Changing a nanobody's interface with a DUF6916 family protein

The target is a DUF6916 family protein from Gammaproteobacteria, or possibly one domain of it: MAELPTHAAFESQLNNTFEVQYDPEKPPEILTLKHISEISSIGGGFAGYGMTFVAPLAEGYLMQKQWPMKNDTLGEFSLFLVPGGPKEDSFEYNATLTFKQS

The starting binder is a nanobody (VHH) of 124 residues: QVQLQESGGGLVQAGGSLRLSCAASEHIPGIYNVGWFRQAPGKEREFVALINVGTGITYYADSVKGRFTISRDNAKRTQYLQMSSLKPEDTAVYYCAADAPPPGDDSGFMKFYWGQGTQVTVSS

Predicted starting complex, target first:
């Protein structure tokens, strides 16, 4: 799979959209990046951060899975998305990225 | 075609209680969560509560936590929403919901199935 964008790259896309093409014969799911945390140490020489994506409540949602994604600026990559469930008027997805500190 | 049928709606005074029921007409293959959404006039449909069919784990919207309780009888394919401490803001059409993969779809997309709705009106 393609290399993941950096924290700064994702941060530059706050409030912008990401596409998940789960079915080539249907319109993609459109997710909006609403929150990205600061990078923090998580122990063992690793660091990480979290992101929250939201979509309108619609006809369905994406199960927990590694999903291929596309963003007009960042290109194509994959993220493991965990559905956080519906909120009052939207559906949330969480992604947690971990990486070894140089 | 699967049909979800709600019952138990009505008019109730603020502070009161009401119990909604919903039954499915047939088994839904791959059914994962069942629950309740609501829609007030002029507003978008919003989440209220879900329960996972397999594990029994529950999820609630913040606006109803501590006041509403969802439960499920899997043998009857029936879910219940016990509503307590009702407020005028809870006035809405309540929709029974279930999610499952669309027939023949293994992509990881989960479709919502909806009931016809039952009116709950909470008077001040």
């Amino acid at each position: 799979m393609a290399e993941l964008p950096t924290h700064a790259a994702f941060e530059s896309q706050l409030n912008n959209t990401f596409e998940v093409q789960y079915d080539p014969e249907k319109p993609p799911e459109i997710l909006t990046l609403k929150h990205i945390s600061e990078i923090s140490s998580i122990g063992g020489g690793f660091a990480g951060y979290g992101m929250t994506f939201v979509a309108p409540l619609a006809e369905g949602y994406l199960m927990q899975k590694q999903w291929p994604m596309k963003n007009d600026t960042l290109g194509e990559f994959s993220l493991f998305l965990v559905p956080g469930g519906p909120k009052e008027d939207s559906f949330e997805y969480n992604a947690t990225l971990t990486f070894k500190q140089s | 075609q699967v049909q979800l049928q709600e019952s138990g709606g009505g008019l109730v005074q603020a502070g009161g209680s009401l119990r909604l029921s919903c039954a499915a007409s047939e088994h839904i293959p791959g059914i994962y969560n069942v629950g309740w959404f609501r829609q007030a006039p002029g507003k978008e449909r919003e989440f209220v509560a879900l329960i996972n069919v397999g594990t029994g784990i529950t999820y609630y919207a913040d606006s109803v936590k501590g006041r509403f309780t969802i439960s499920r009888d899997n043998a009857k394919r029936t879910q219940y929403l016990q509503m307590s401490s009702l407020k005028p803001e809870d006035t809405a059409v309540y929709y029974c919901a279930a999610d499952a993969p669309p027939p023949g779809d293994d992509s990881g997309f989960m479709k919502f199935y909806w009931g016809q709705g039952t009116q709950v009106t909470v008077s001040s």

All structures and outcomes here are computed, and none comes from an assay. Residues are numbered sequentially along each chain, without an antibody scheme.

The site is built from strands and loops. The binder's CDR3 runs alongside target Glu59 to Met63, joined to them by backbone hydrogen bonds, while framework residues Phe37, Glu46 and Phe47 cover target Leu57, Pro86 and Glu88. Each candidate is compared with the reference, the best design so far, which is initially the starting sequence. Mutations are always in the binder.

The first candidate is S107H+G108V, in CDR3. Ser107 makes a backbone hydrogen bond to target Lys65, and Gly108 pairs with the backbone of target Met63. The variant shows essentially unchanged predicted binding, and the reference stays. His107 gives up its bond and rests on target Met63, while Val108 keeps the pairing and reaches target Trp67. Gains and losses may cancel.

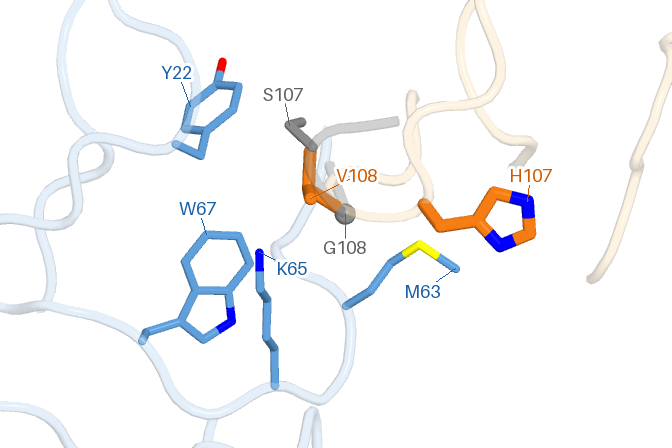
G108V and S107H with target Tyr22, Met63, Lys65 and Trp67; in close-ups, old side chains are gray, new ones orange and target residues blue. In every panel, a dashed line is a polar contact in that particular model; the text goes by what most predictions agree on, which may be fewer bonds.

F109I+F112L replaces two CDR3 rings. Phe109 lies against target Tyr22, Glu29, Gly60 and Tyr61, and Phe112 covers target Glu59 to Tyr61 while pairing with the Glu59 backbone. The predicted hold becomes far looser. No reliable bound arrangement emerges, so contacts cannot explain the loss, though branched side chains may substitute poorly for flat rings here.

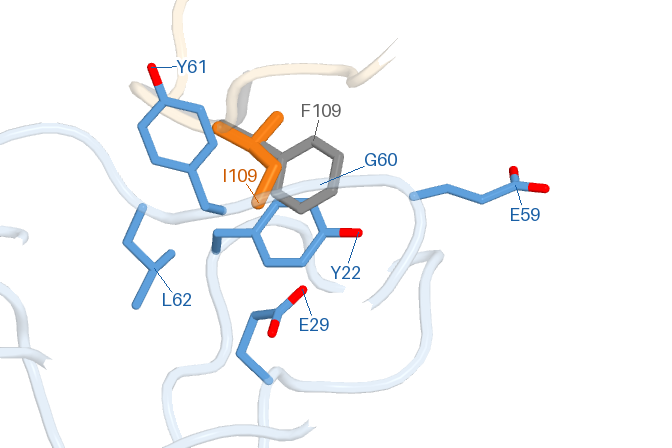
F109I with target Tyr22, Glu29 and Glu59 to Leu62.

Y32F+S107D+F109L alters CDR1's Tyr32, which touches target Met63, along with Ser107, bonded to target Lys65, and the Phe109 ring beside target Tyr22. The prediction is a probable large impairment. The binder's placement is again uncertain; the missing ring is a suspect, but so is the added charge.

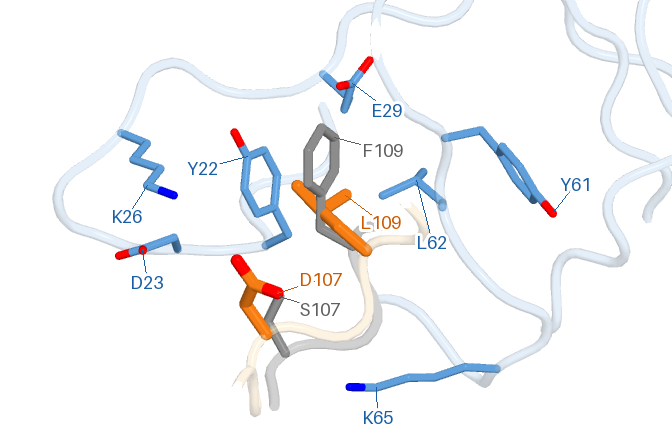
F109L and S107D with target Tyr22, Asp23, Lys26, Glu29, Tyr61 and Lys65.

In P29S+L50A+F109I, CDR1's Pro29 has no lasting target contact, CDR2's Leu50 sits on target Pro86, and Phe109 lies between target Tyr22 and Tyr61. Under these mutations, predicted affinity moves downward. Ser29 stays uninvolved, Ala50 falls short of the proline, and Ile109 keeps the target tyrosines but loses Glu29 and Gly60. Smaller side chains seem to leave the surface underfilled.

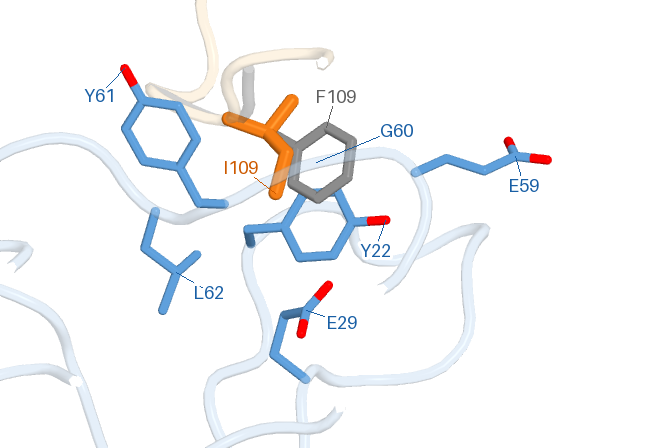
F109I with target Tyr22, Glu29, Gly60 and Tyr61.

L50A+S107T+F109I changes the same residues over target Pro86 and Tyr22, plus the serine bonded to target Lys65. The computed verdict is a steep decline from the reference. Thr107 preserves the bond, Ala50 is again out of reach, and Ile109 retains only target Tyr22 and Glu29. Losing target Tyr61 may contribute, but the contacts do not clearly explain the deeper fall.

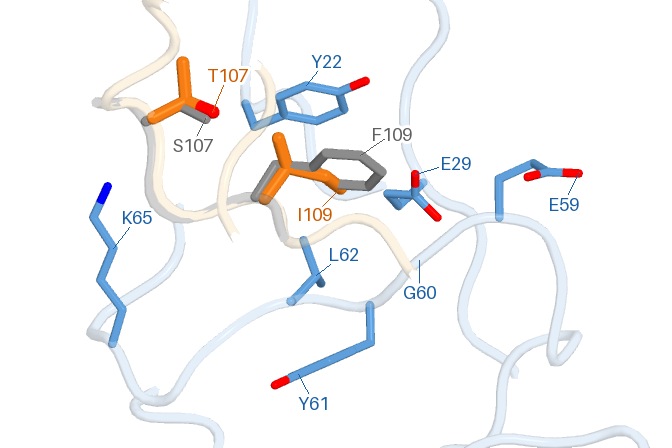
F109I and S107T with target Tyr22, Glu29, Tyr61 and Lys65.

L50Y+F109Y+M110I changes Leu50 on target Pro86, Phe109 beside target Gly60, and Met110, which pairs with the backbone of target Tyr61 and touches it and Met63. This variant shows improved predicted binding and becomes the reference, with all three mutations carried forward. Tyr50 stays on the proline, and Ile110 keeps methionine's contacts. Tyr109 leaves target Glu29 but gains a hydrogen bond to the Gly60 backbone. Elsewhere, Phe112 extends to target Leu57 and Phe91, and Ser107 loses its bond. Rings stack well on proline, and tyrosine adds a polar anchor to phenylalanine's shape, but no single mutation can be credited.

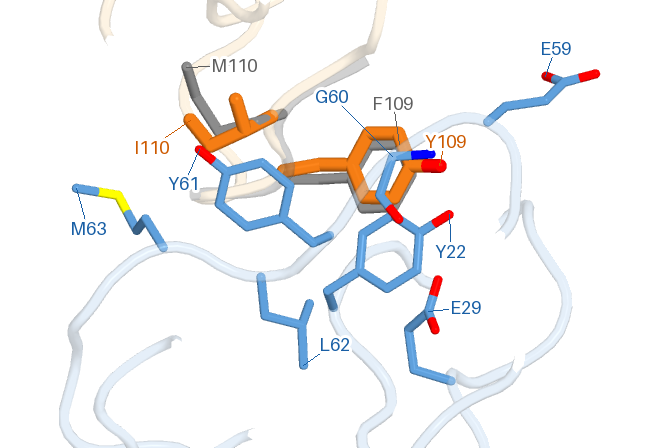
F109Y and M110I with target Tyr22, Gly60, Tyr61 and Met63.

D99L+S107G acts on CDR3's Asp99, which touches and hydrogen-bonds to target Tyr61, and Ser107, now resting against target Tyr22. The modelled hold is much looser, with no dependable binding geometry. Leucine's side chain cannot accept a hydrogen bond and glycine may make the loop floppier, but either cause is conjecture.

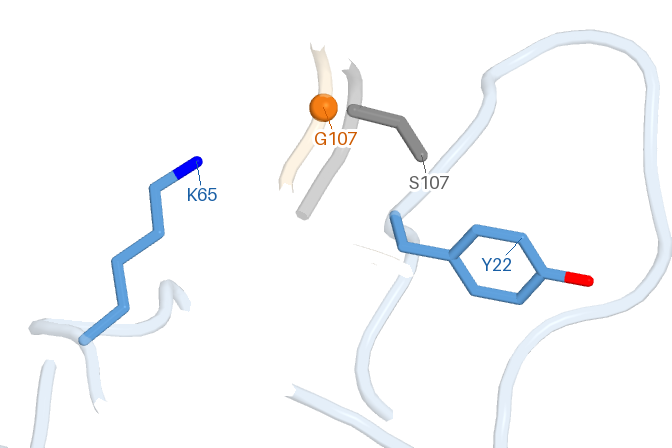
S107G with target Tyr22 and Lys65.

Y59L+F112K replaces CDR2's Tyr59, hydrogen-bonded to the backbone of target Pro86, and Phe112, spread over target Leu57, Glu59 to Tyr61 and Phe91. A severe impairment is predicted. Leu59 only grazes target Gly84, Lys112 keeps just the backbone pairing, and binder Phe37 loses target Leu57 and Pro86. A charged, flexible chain probably suits this largely hydrophobic patch poorly.

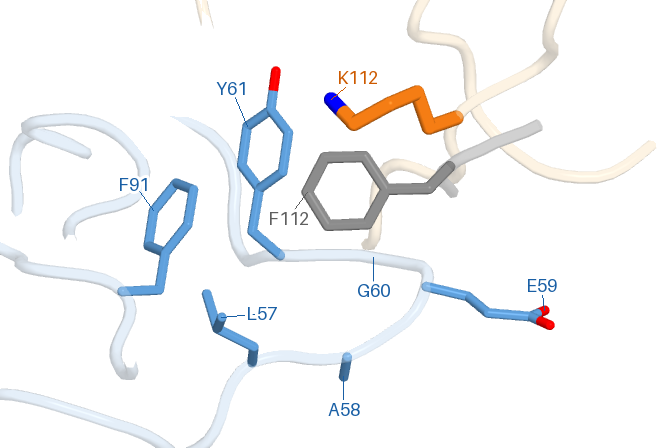
F112K with target Leu57 to Tyr61 and Phe91.

Y59F+D99V+Y109Q changes side chains that hydrogen-bond to target Pro86, Tyr61 and Gly60, respectively. Computed affinity moves sharply downward. The complex is too uncertain to read contacts from, although stripping several polar anchors and a ring together could account for the result.

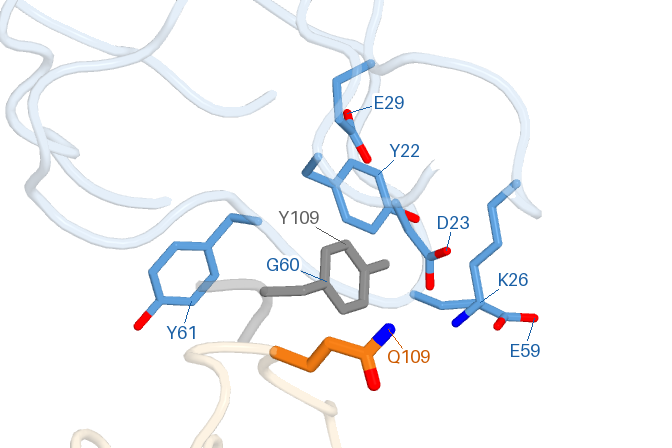
Y109Q, laid onto the earlier design's pose, with target Tyr22, Glu29, Gly60 and Tyr61.

Y50L+Y109F+I110L restores the starting residues in place of the tyrosines at target Pro86 and Gly60, and swaps the isoleucine over target Tyr61 and Met63 for its isomer. The prediction is a decline from the reference. Leu50, Phe109 and Leu110 keep the same neighbours, but the bond to target Gly60 disappears and Phe112 leaves target Phe91. This fits a contribution from the hydroxyl at 109, without isolating it.

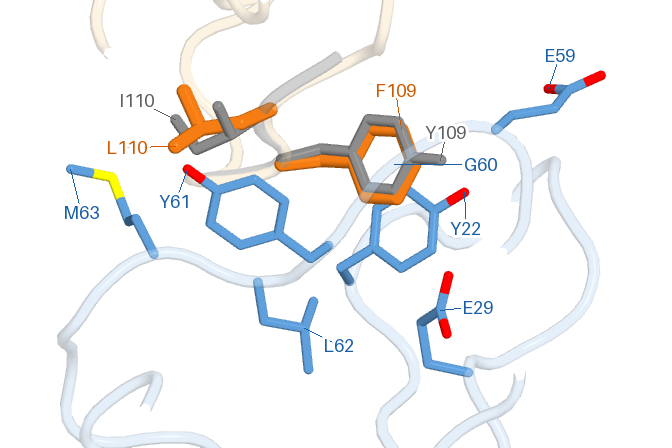
Y109F and I110L with target Tyr22, Gly60, Tyr61 and Met63.

Y50M+G108Y changes the ring on target Pro86 and the glycine paired with target Met63. The variant shows reduced predicted binding. Tyr108 keeps the pairing and adds contact with target Met63, Lys65 and Trp67, but Met50 scarcely reaches the proline, and Phe112 slips off target Leu57 and Phe91. The losses may outweigh the added surface.

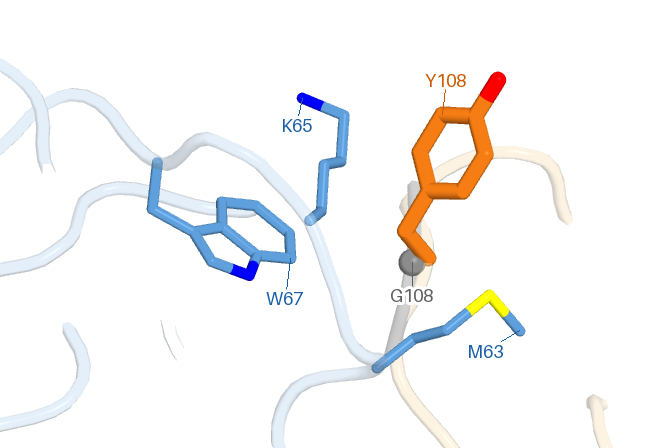
G108Y with target Met63, Lys65 and Trp67.

Y59F+S107D+Y109K alters the tyrosines bonded to target Pro86 and Gly60 and the serine against target Tyr22. The expected hold is looser. Asp107 forms a salt bridge with target Lys26, though close to the like charge of target Asp23, and Lys109 forms one with target Glu29. Both tyrosine hydrogen bonds are gone, and Phe59 drifts out of contact. Salt bridges compete with water and apparently do not repay these losses.

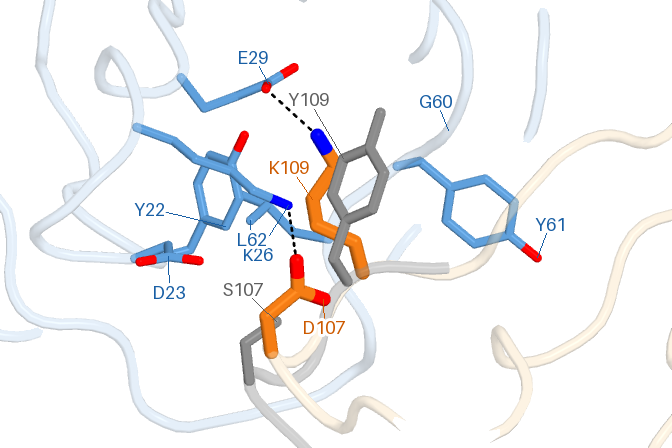
Y109K and S107D with target Tyr22, Asp23, Lys26, Glu29 and Gly60.

Y50S+G108S+Y109G changes Tyr50 on target Pro86, Gly108 paired with target Met63, and Tyr109 against target Tyr22, Gly60 and Tyr61. The computed outcome is a probable major impairment. No trustworthy complex results; removing both rings presumably takes away too much contact surface.

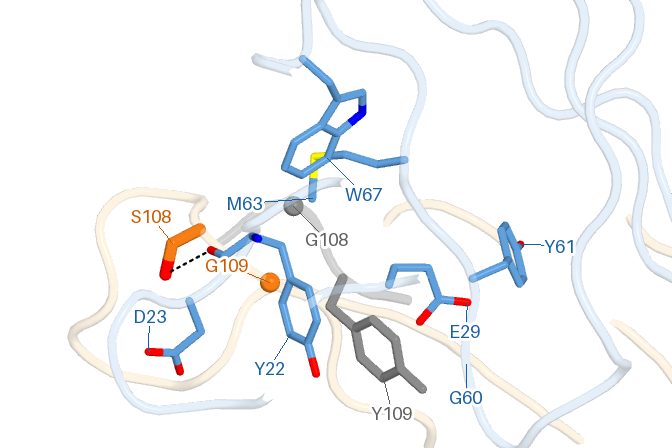
Y109G and G108S with target Tyr22, Gly60, Tyr61, Met63 and Trp67.

N33I+Y109N involves CDR1's Asn33, which just brushes target Tyr61, and Tyr109, anchored to target Gly60. Predicted affinity falls a long way, and the binder has no well-defined position. Asparagine can hydrogen-bond but is probably too short to replace tyrosine, although Ile33 may share the blame.

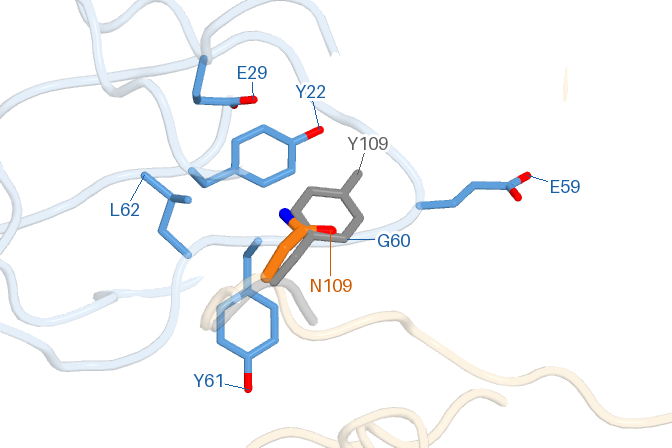
Y109N with target Tyr22, Glu29, Gly60 and Tyr61.

G108N+I110F+F112L changes the residues paired with the backbones of target Met63, Tyr61 and Glu59, respectively. The modelled verdict is a large decline. The pairings survive, Asn108 reaches target Lys65 and Trp67, and Phe110 keeps isoleucine's neighbours, but Leu112 loses target Leu57 and Tyr61. The missing ring at 112 or extra bulk at 110 may be responsible; backbone pairing alone seems insufficient.

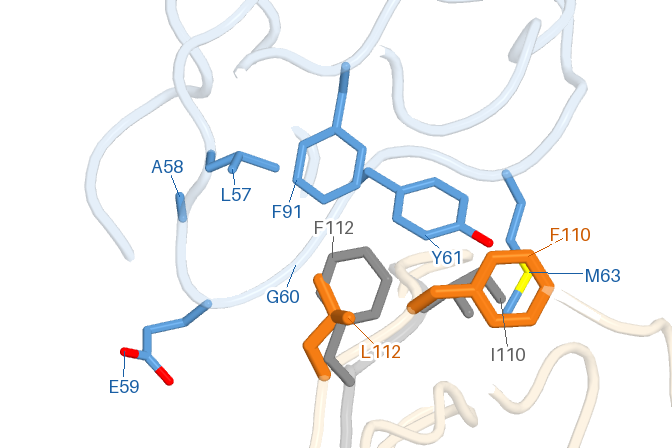
F112L and I110F with target Leu57, Glu59, Tyr61, Met63 and Phe91.

Y32A+Y59L+I110D replaces Tyr32, now only skimming target Tyr61 and Met63, Tyr59, bonded to target Pro86, and Ile110, lying over target Tyr61 and Met63. The variant shows greatly reduced predicted binding. Ala32 is marginal, and Leu59 touches target Gly85 and Pro86 without a hydrogen bond. Asp110 gains a bond to target Tyr61 but loses Met63. Placing a charge on this nonpolar surface probably costs more than the bond returns.

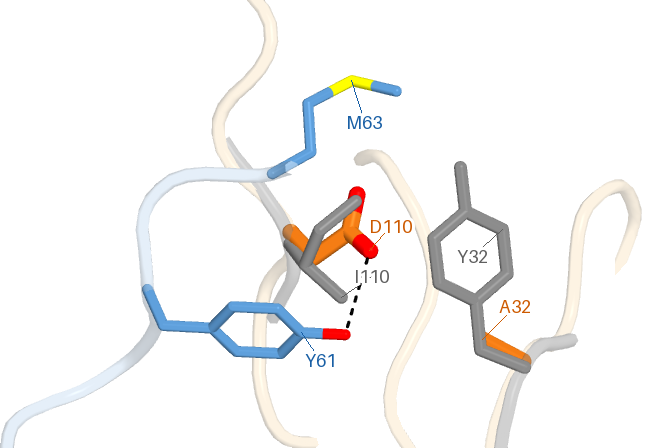
I110D and Y32A with target Tyr61 and Met63.

G108Y+I110V changes the glycine paired with target Met63 and the isoleucine over target Tyr61 and Met63. The predicted hold is tighter, and this candidate becomes the reference. Tyr108 lies across target Met63, Lys65 and Trp67, while Val110 preserves isoleucine's contacts. Binder Tyr32 and Pro101 also settle against target Met63, and binder Glu44 meets target Asp89. Tyr108 made the same contacts in Y50M+G108Y, so its benefit may depend on keeping Tyr50, on the smaller Val110, or on both.

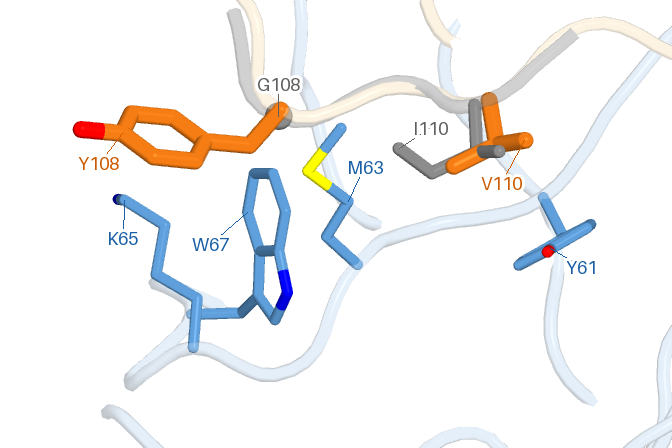
G108Y and I110V with target Tyr61, Met63, Lys65 and Trp67.

The best design overall carries L50Y+G108Y+F109Y+M110V and is predicted to bind far better than the start, with moderate confidence in its interface: QVQLQESGGGLVQAGGSLRLSCAASEHIPGIYNVGWFRQAPGKEREFVAYINVGTGITYYADSVKGRFTISRDNAKRTQYLQMSSLKPEDTAVYYCAADAPPPGDDSYYVKFYWGQGTQVTVSS

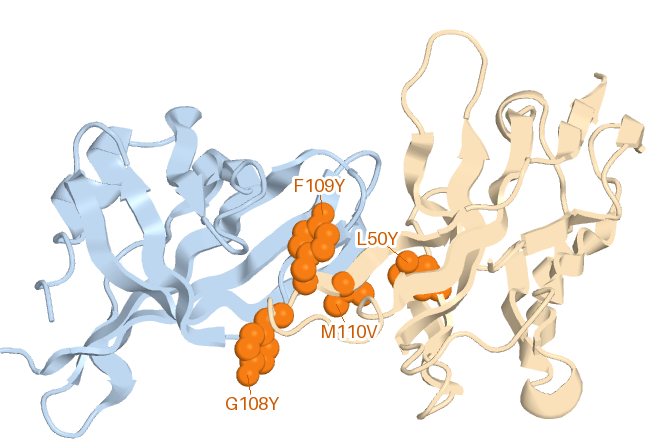
The final complex, with the target pale blue, the binder pale orange and side chains that differ from the start as orange spheres.

For this target, the predictions favor a CDR3 that pairs with the backbones of target Glu59, Tyr61 and Met63 and covers the surrounding surface with rings. They favor tyrosine at binder position 109, against target Tyr22 and bonded to Gly60, and phenylalanine at 112, spanning target Leu57 to Phe91. Position 110 appears to suit a compact hydrophobic residue such as valine or isoleucine, and 108 has room for a tyrosine reaching target Trp67. Around target Pro86, the favored arrangement is binder Tyr50 alongside framework Phe37 and Phe47.

The predictions also favor keeping binder Asp99 and Tyr59, since every candidate replacing either fares worse, although Tyr59's bond is not among the final design's steady contacts. They argue against nonaromatic residues at 109 and 112, small ones at 50, and charges at 109, 110 or 112, even when a new polar contact forms. Because every candidate combines mutations, each preference remains an inference.